# Fitting an antibody to the surface of FprA

On coenzyme F420H(2) oxidase (FprA) from Methanobrevibacter arboriphilus, the surface in question combines helix faces, short stretches of strand and the loops beside them. Acidic, aromatic and methionine side chains lie close together there. The binder is an antibody Fv. Every structure and outcome here is computed, with no affinity measurement behind it.

Target sequence: VTIVYDTMHYSTQKMAHEIAEGIMAEGYDVEMFFLHEDERSEIVKSILDSKAIAIGAPTINDEPYPSIGDLMYYLKGLRFERTGIKRKAVTFGSMGGKGGTPASLGKDLGEYGFDVVDTCEVYYVPDEEENKACFKLGQKLVEEAKKI

Starting antibody: VH: QVQLVQSGAEVKKPGASVKVSCKASGYTFTHYYIHWVRQAPGQGLEWMGRINPSSGSTKYAPRLQDRVTMTRDTSTSTVYMELSSLRSEDTAVYYCARFGYYDSSFDYWGQGTTVTVSS VL: DVVMTQSPLSLPVTLGQPASISCKSSQSLVYSDGNTYLNWFQQRPGQSPRRLIYKVSNRDSGVPDRFSGSGSGTDFTLKISRVEAEDVGVYYCMQGTHFPYTFGQGTRLEIK

Folding the sequences together gives this model.
Amino acid sequence: VTIVYDTMHYSTQKMAHEIAEGIMAEGYDVEMFFLHEDERSEIVKSILDSKAIAIGAPTINDEPYPSIGDLMYYLKGLRFERTGIKRKAVTFGSMGGKGGTPASLGKDLGEYGFDVVDTCEVYYVPDEEENKACFKLGQKLVEEAKKI
Amino acid sequence: QVQLVQSGAEVKKPGASVKVSCKASGYTFTHYYIHWVRQAPGQGLEWMGRINPSSGSTKYAPRLQDRVTMTRDTSTSTVYMELSSLRSEDTAVYYCARFGYYDSSFDYWGQGTTVTVSS
Amino acid sequence: DVVMTQSPLSLPVTLGQPASISCKSSQSLVYSDGNTYLNWFQQRPGQSPRRLIYKVSNRDSGVPDRFSGSGSGTDFTLKISRVEAEDVGVYYCMQGTHFPYTFGQGTRLEIK
């Protein structure tokens, strides 16, 4: 499973970690990528080798961050709908205002050939219940990926 | 509590290699990148590179990329930095540091490993 | 590589007086996400570096409030409002926006 995220906020990092813990609790390995640090080609290679992905970014002014937008544009060009594998996906993020980035990313991924299983969005910092939801999201992603 | 514990001091001859270990504890090893920074005697800090422990992916400073190799062992939560073809100017204290990607900065540092290269 | 230039390189200060250290980068440190990844580290004699400030002005946990950071773009400042004896050491700025990450030369703070 591949988790890719970018963040202005500690909250998105914490969500990514909780999703990863949920995946690992099911006995599966996770490759985590932070867009500031990792090369796009390595991220795409990991996605191509995976049955399941999680993509996250915070929302600013109802738009995803430029770094996530660049990745999404690249994924659009790869035409995943033609690979013969309907990879599972989740989207996640934190918001300080209006929100909606996880849903927007999910819509785009669906158009690119992914089966978007769920989304998770929190306001500012996830509370205990929201942390549990992210953990369960990771478990759900694995469960759905097993059906492939 | 987060700790980074490095291997002990090394004395090497020019042309040899050195491998320094950095064992992490107190957090989920694969969640944070580990970077290496060195400091020659009386000099400032030089960033050497980093490793993504979850994937094994590495990125090295261009000056060192032909001589440095970073690896990790997820079963022991340990990162290794190997520097080959040692020169006297590689004499330095070598630090590992945990990278917090929210802040894109080093929040915890190892104690340092002194590598002395002399003929 | 982004060059980080600190001034002064040596800073003798009387106890209780303010101190100011400048850091200037050869390129803008504003990243595509809108953040500026400019950091300050303190290295006391014989010790590992310790983070003081991240993202220009955010004080790390356990760092006294007499330390403050400011600046934007290419020009940054670390201020100590009242220097104490424990502040002796070398201060480094570092940029984390562009690979490879680079440090300033260091500023040695000494008590007069």
């Amino acid at each position: 499973v591949t988790i890719v995220y970018d963040t202005m906020h500690y909250s998105t990092q914490k969500m990514a970690h909780e999703i990863a813990e949920g995946i690992m609790a099911e006995g599966y390995d996770v490759e985590m990528f932070f867009l500031h640090e990792d090369e796009r080609s390595e991220i795409v290679k990991s996605i191509l080798d995976s049955k399941a992905i999680a993509i996250g970014a915070p929302t600013i002014n109802d738009e995803p961050y430029p770094s996530i937008g660049d990745l999404m544009y690249y994924l659009k060009g790869l035409r995943f709908e033609r690979t013969g594998i309907k990879r599972k996906a989740v989207t996640f993020g934190s918001m300080g205002g209006k929100g909606g980035t996880p849903a927007s990313l999910g819509k785009d991924l669906g158009e690119y050939g992914f089966d978007v299983v769920d989304t998770c969005e929190v306001y500012y910092v996830p509370d205990e219940e929201e942390n549990k939801a992210c953990f369960k999201l990771g478990q759900k992603l694995v469960e759905e990926a097993k059906k492939i | 509590q987060v700790q980074l514990v490095q291997s002990g001091a090394e004395v090497k001859k020019p042309g040899a290699s050195v491998k320094v270990s950095c064992k992490a504890s107190g957090y989920t090893f694969t969640h944070y990148y580990i970077h290496w920074v060195r400091q020659a005697p009386g000099q400032g800090l030089e960033w050497m590179g980093r490793i993504n422990p979850s994937s094994g992916s590495t990125k090295y400073a261009p000056r060192l990329q032909d001589r440095v190799t970073m690896t990790r062992d997820t079963s022991t939560s340990t990162v290794y930095m190997e520097l080959s073809s040692l020169r006297s100017e590689d004499t330095a204290v070598y630090y590992c540091a945990r990278f917090g990607y929210y802040d894109s900065s080093f929040d915890y540092w190892g104690q340092g490993t002194t590598v002395t290269v002399s003929s | 590589d982004v060059v980080m230039t600190q001034s002064p390189l040596s800073l003798p200060v009387t106890l209780g007086q303010p101190a100011s250290i400048s850091c200037k980068s050869s390129q803008s440190l504003v990243y595509s996400d809108g953040n500026t990844y400019l950091n300050w580290f303190q290295q006391r004699p014989g010790q590992s570096p310790r983070r003081l400030i991240y993202k220009v002005s955010n004080r790390d946990s356990g760092v006294p409030d007499r330390f403050s950071g400011s600046g934007s773009g290419t020009d940054f400042t670390l201020k100590i409002s009242r220097v104490e004896a424990e502040d002796v050491g070398v201060y480094y700025c570092m940029q984390g926006t562009h690979f490879p990450y680079t440090f300033g030369q260091g500023t040695r703070l000494e008590i007069k």

Numbering is sequential along each chain, not by an antibody scheme. Each trial modifies the parent sequence, the best design so far. The starting antibody has no reliably modelled position on the target.

## Light-chain F99N

What happens when a small amide replaces this CDR-L3 ring? Predicted binding is essentially unchanged. Neither version docks convincingly, so there are no contacts to compare, and the parent sequence stays.

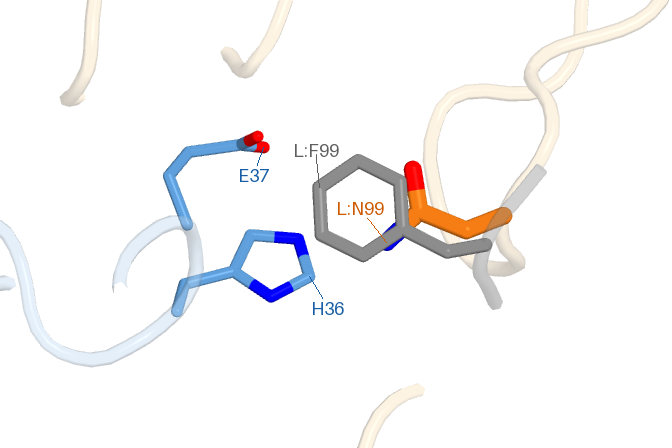
Light-chain F99N with target H36 and E37, showing the old side chain in gray, the new in orange and target residues in blue. Here and below, any dashes link polar atoms that lie close in one sampled model; the description keeps to bonds found in a majority of the models.

## Heavy-chain H31T and light-chain N35L/F99E

What about threonine in CDR-H1, leucine in CDR-L1 and an acid in CDR-L3? Predicted binding remains just as poor. The antibody still lacks a credible placement, and all three substitutions are dropped.

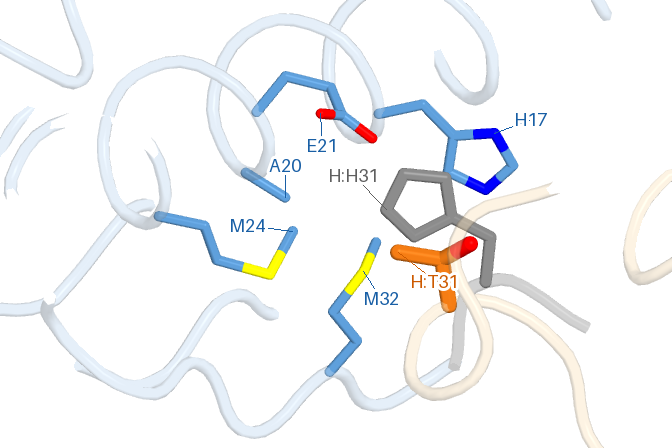
Heavy-chain H31T with target H17, E21 and M24.

## Heavy-chain F99S/D103F/S104G

How does CDR-H3 respond to shrinking two side chains and trading an acid for a ring? Predicted binding is greatly improved, and this becomes the parent sequence. A defined pose appears, with heavy-chain F103 against target F34, H36 and E37. Heavy-chain S99 and G104 make no consistent target contact.

Removing a negative charge near target E37 while adding aromatic packing plausibly helps, but the smaller residues may also reshape the loop, so the credit belongs to the set.

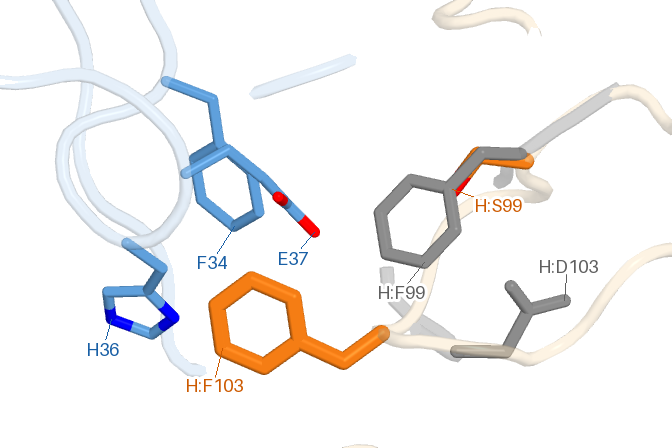
Heavy-chain D103F/F99S with target F34, H36 and E37, the old binder overlaid on the new pose.

## Heavy-chain Y102W and light-chain S32T/D33Y

Does added bulk in CDR-H3 and CDR-L1 matter? It is predicted to be harmless, without benefit, and is not kept. Heavy-chain residue 102 shifts from target Y10 to H9. Light-chain D33 lies against target H36 and Y65, whereas Y33 meets M8, I60, Y65 and P66; its neighbour at 32 engages nothing steadily. A wider footprint need not improve the prediction.

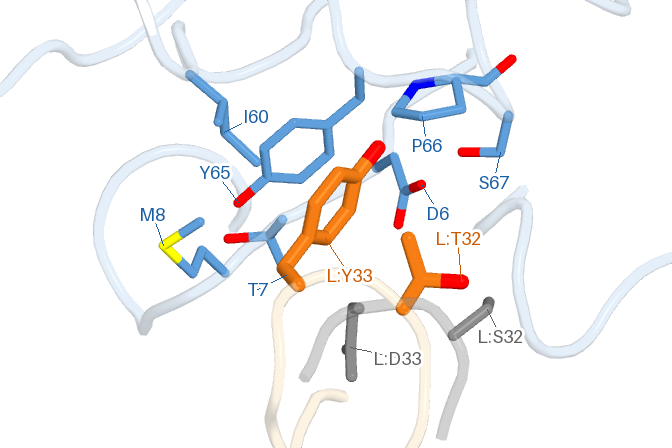
Light-chain S32T/D33Y with target M8, I60, Y65 and P66.

## Heavy-chain G100Y/Y102W/G104S and light-chain D33Y

What if those two aromatic substitutions accompany the replacement of two CDR-H3 glycines? Predicted binding is sharply reduced, and the parent sequence stands. Neither glycine has a regular target partner, yet the defined pose disappears. Loop shape or crowding may be responsible.

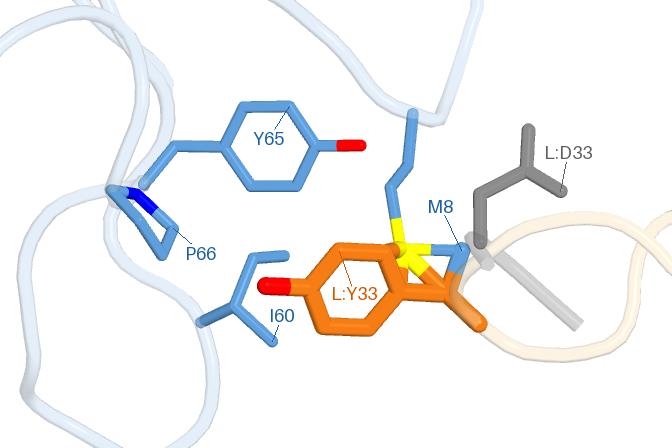
Light-chain D33Y with target M8, I60, Y65 and P66, the old binder overlaid on the new pose.

## Heavy-chain G100Y/Y102W and light-chain D33Y

How does that combination fare with heavy-chain G104 retained? It is again predicted to be very harmful and is discarded. With the pose still uncertain, heavy-chain G104S is not needed for the damage. Suspicion falls on G100Y, since the other two substitutions are tolerated alongside light-chain S32T.

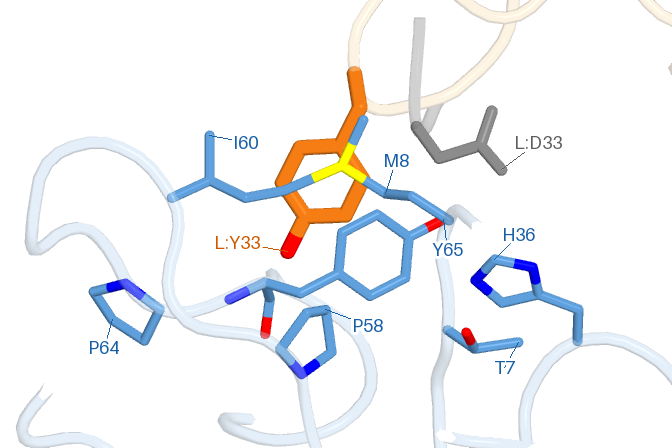
Light-chain D33Y with target M8, H36, I60 and Y65.

## Heavy-chain S99V/G104S and light-chain D33Y/F99R

What comes of two modest CDR-H3 changes, the CDR-L1 tyrosine and a CDR-L3 arginine? Together they are predicted to be helpful, and all four enter the parent sequence.

Where light-chain F99 has no steady partner, R99 forms a salt bridge with target E37 and hydrogen-bonds to the H36 backbone. Light-chain residue 33 exchanges target H36 for I60 and P66, keeping Y65. Heavy-chain S104 grazes target H36 and E37, while V99 stays unengaged. Elsewhere, light-chain Y31 gains a hydrogen bond to target H36, and heavy-chain H31 loses one to the target H17 backbone. Charge pairing is an attractive explanation, though the arginine is never tested alone.

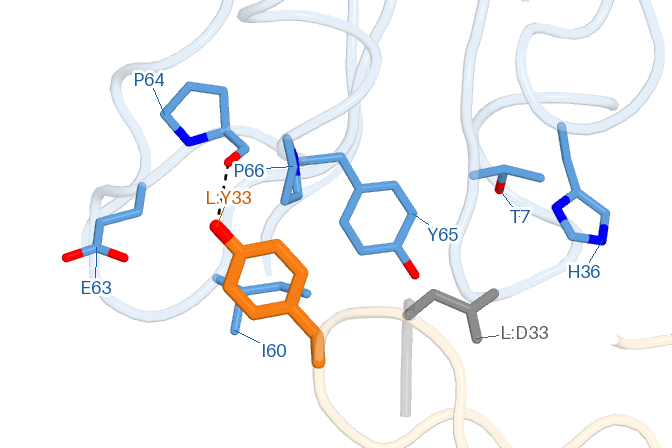
Light-chain D33Y with target H36, I60, Y65 and P66.

## Heavy-chain K59R

Does the kind of positive side chain matter here in CDR-H2? Predicted binding is about the same, so lysine stays. Arginine keeps the hydrogen bond to the target E37 backbone but loses the packing and salt bridge with E39. New packing of heavy-chain Y101 against target Q13 and K14 may compensate.

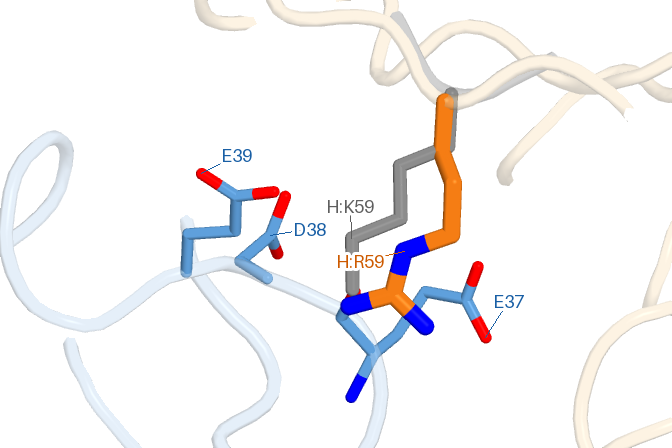
Heavy-chain K59R with target E37, D38 and E39.

## Light-chain N35K/R59L

What follows from adding a positive charge in CDR-L1 and removing one in CDR-L2? Predicted binding is effectively unchanged, and neither substitution is kept. Light-chain N35 only brushes target M8, whereas K35 rests against it and hydrogen-bonds to its backbone and to target Y65. Light-chain residue 59 has no lasting contact either way. Light-chain hydrogen bonds to target H36 and E37 vanish, perhaps cancelling the gains.

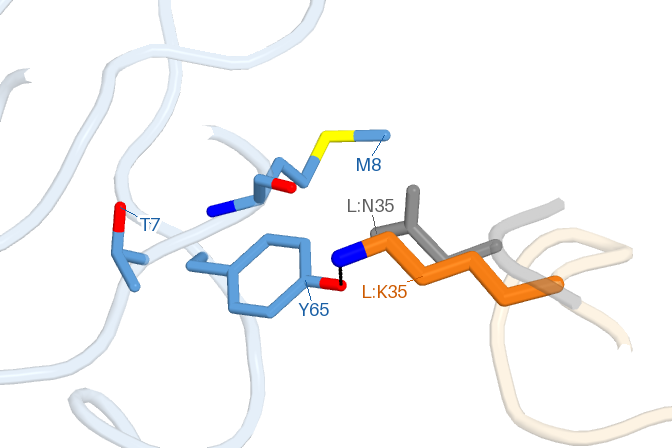
Light-chain N35K with target T7, M8 and Y65.

## Heavy-chain Y102W and light-chain K55E

How does the CDR-H3 tryptophan fare with a charge reversal in CDR-L2? Predicted binding is improved, and both join the parent sequence. Heavy-chain W102 spans target H9 and Y10, where tyrosine covers only Y10, and heavy-chain Y101 gains packing against target Q13 and H17. Light-chain E55 loses the lysine's faint contact with target M8.

The larger ring may suit this loop, but earlier combinations containing it bring no gain, so the surrounding sequence or an indirect effect of E55 may matter.

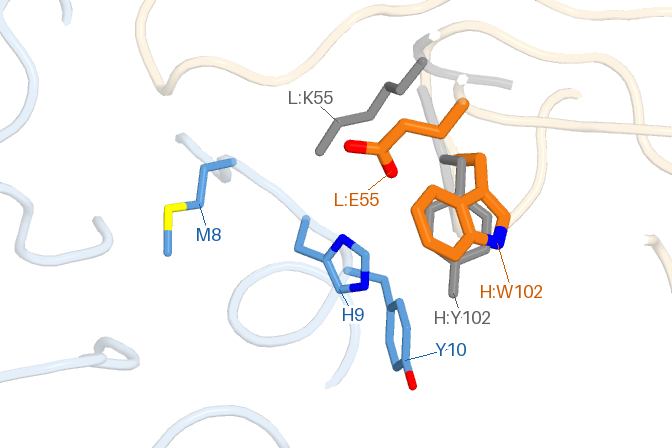
Heavy-chain Y102W and light-chain K55E with target M8, H9 and Y10.

## Heavy-chain S105G

What does a more flexible residue do at this point in CDR-H3? It is predicted to be harmless but no better, so serine remains. Neither residue holds a target contact, and the shifts elsewhere, mostly around light-chain Y33, appear to balance.

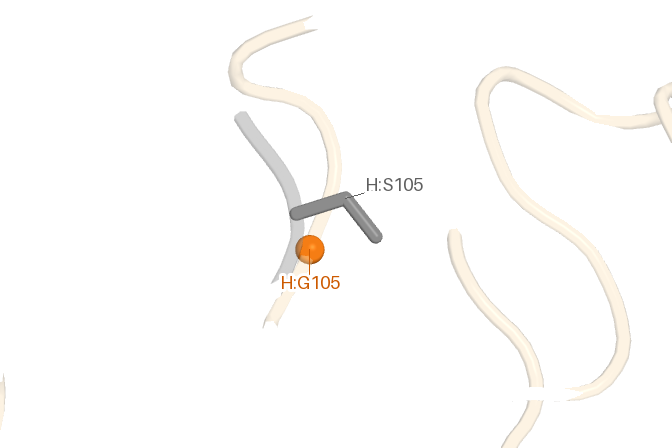
Heavy-chain S105G, with no target residue near enough to draw.

## Light-chain N35K

What does the CDR-L1 lysine do alone in the current parent sequence? Predicted binding is reduced, and asparagine stays. Light-chain N35 now already hydrogen-bonds to the target M8 backbone, so lysine adds only packing there. Despite gains elsewhere in the light chain, heavy-chain R50 loses its salt bridge and packing with target E37, and heavy-chain S55 leaves target F33. Those distant losses may outweigh the gains.

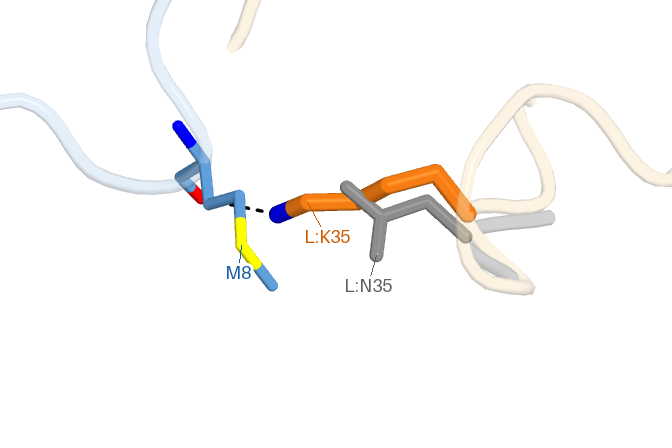
Light-chain N35K with target M8, the old binder overlaid on the new pose.

## Heavy-chain G100Y and light-chain R59L

What results from tyrosine in CDR-H3 and leucine in CDR-L2? The pair is predicted to be harmful and is set aside. Heavy-chain G100 skims target Q13, while Y100 lies against target Y10; light-chain residue 59 remains unengaged. Heavy-chain Y101 gains target Y5 and F34, but heavy-chain Y33 and R50 lose packing with target F34 and E37, respectively. Every trial containing G100Y fares worse, suggesting that bulk here disturbs the fit.

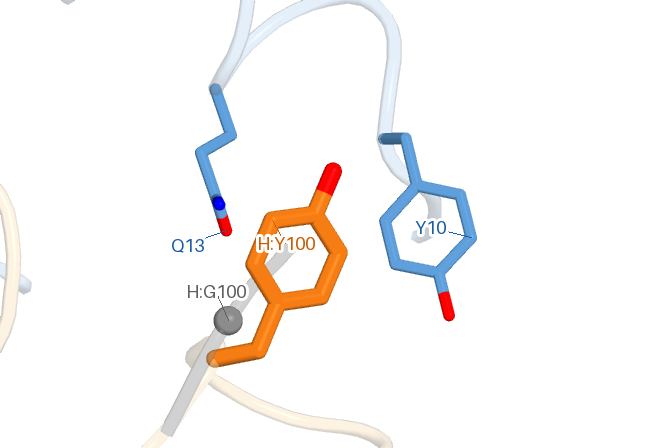
Heavy-chain G100Y with target Y10 and Q13.

## Heavy-chain T30M and light-chain E55T

What about a longer CDR-H1 side chain and a neutral CDR-L2 residue? This pair reduces predicted binding, leaving the parent sequence in place. Heavy-chain residue 30 trades a glancing contact with target M24 for one with V30, and light-chain residue 55 has no stable partner. Although new hydrogen bonds form elsewhere, those from heavy-chain T28 and H31 to target E21 and H17 disappear. A disturbed CDR-H1 could explain this, but neither substitution is isolated.

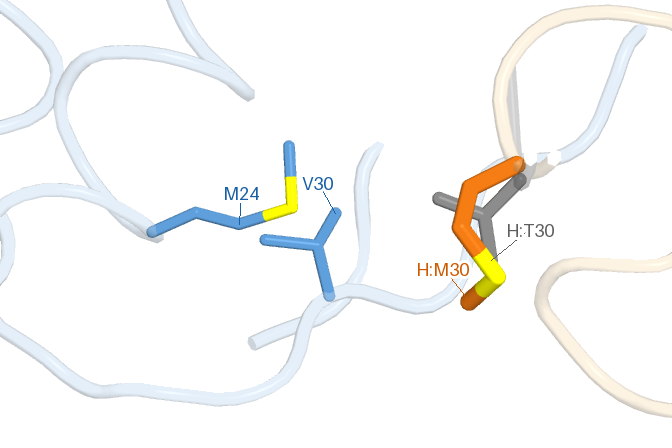
Heavy-chain T30M with target M24 and V30.

## The resulting antibody

The best design carries heavy-chain F99V/Y102W/D103F and light-chain D33Y/K55E/F99R. Its predicted binding is greatly improved over the start, with moderate confidence in the modelled interface.

Final sequence: VH: QVQLVQSGAEVKKPGASVKVSCKASGYTFTHYYIHWVRQAPGQGLEWMGRINPSSGSTKYAPRLQDRVTMTRDTSTSTVYMELSSLRSEDTAVYYCARVGYWFSSFDYWGQGTTVTVSS VL: DVVMTQSPLSLPVTLGQPASISCKSSQSLVYSYGNTYLNWFQQRPGQSPRRLIYEVSNRDSGVPDRFSGSGSGTDFTLKISRVEAEDVGVYYCMQGTHRPYTFGQGTRLEIK

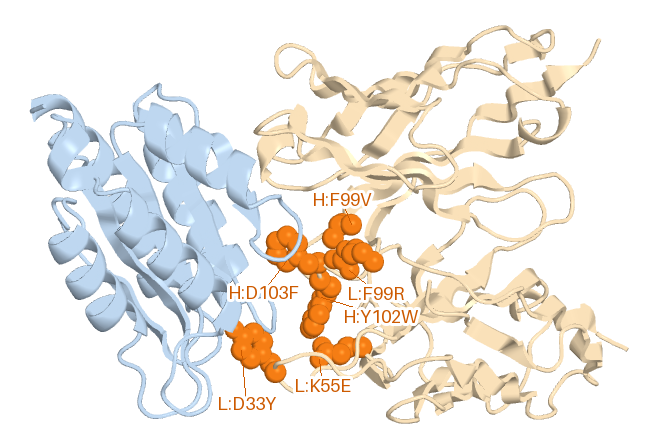
The final complex, with the target pale blue, the binder pale orange and side chains that differ from the start as orange spheres.

## What this target wants

The predictions favor positive and hydrogen-bonding side chains around the target's acidic E37, D38 and E39 loop. Heavy-chain R50 and K59 and light-chain R99 supply salt bridges, supported by hydrogen bonds from heavy-chain Y33, N52 and S57.

They also favor aromatic rings at heavy-chain 101 to 103, covering target H9, Y10, Q13, H17 and F34, and at light-chain 31 and 33, against target H36, M8 and Y65. Polar heavy-chain T28 and H31 hold target E21, while light-chain N35 suffices for the target M8 backbone.

The predictions argue against tyrosine at heavy-chain 100 and lysine at light-chain 35, and more tentatively against an acid at heavy-chain 103. They disfavor local gains that cost the heavy chain several established contacts, especially around target E37 and E21.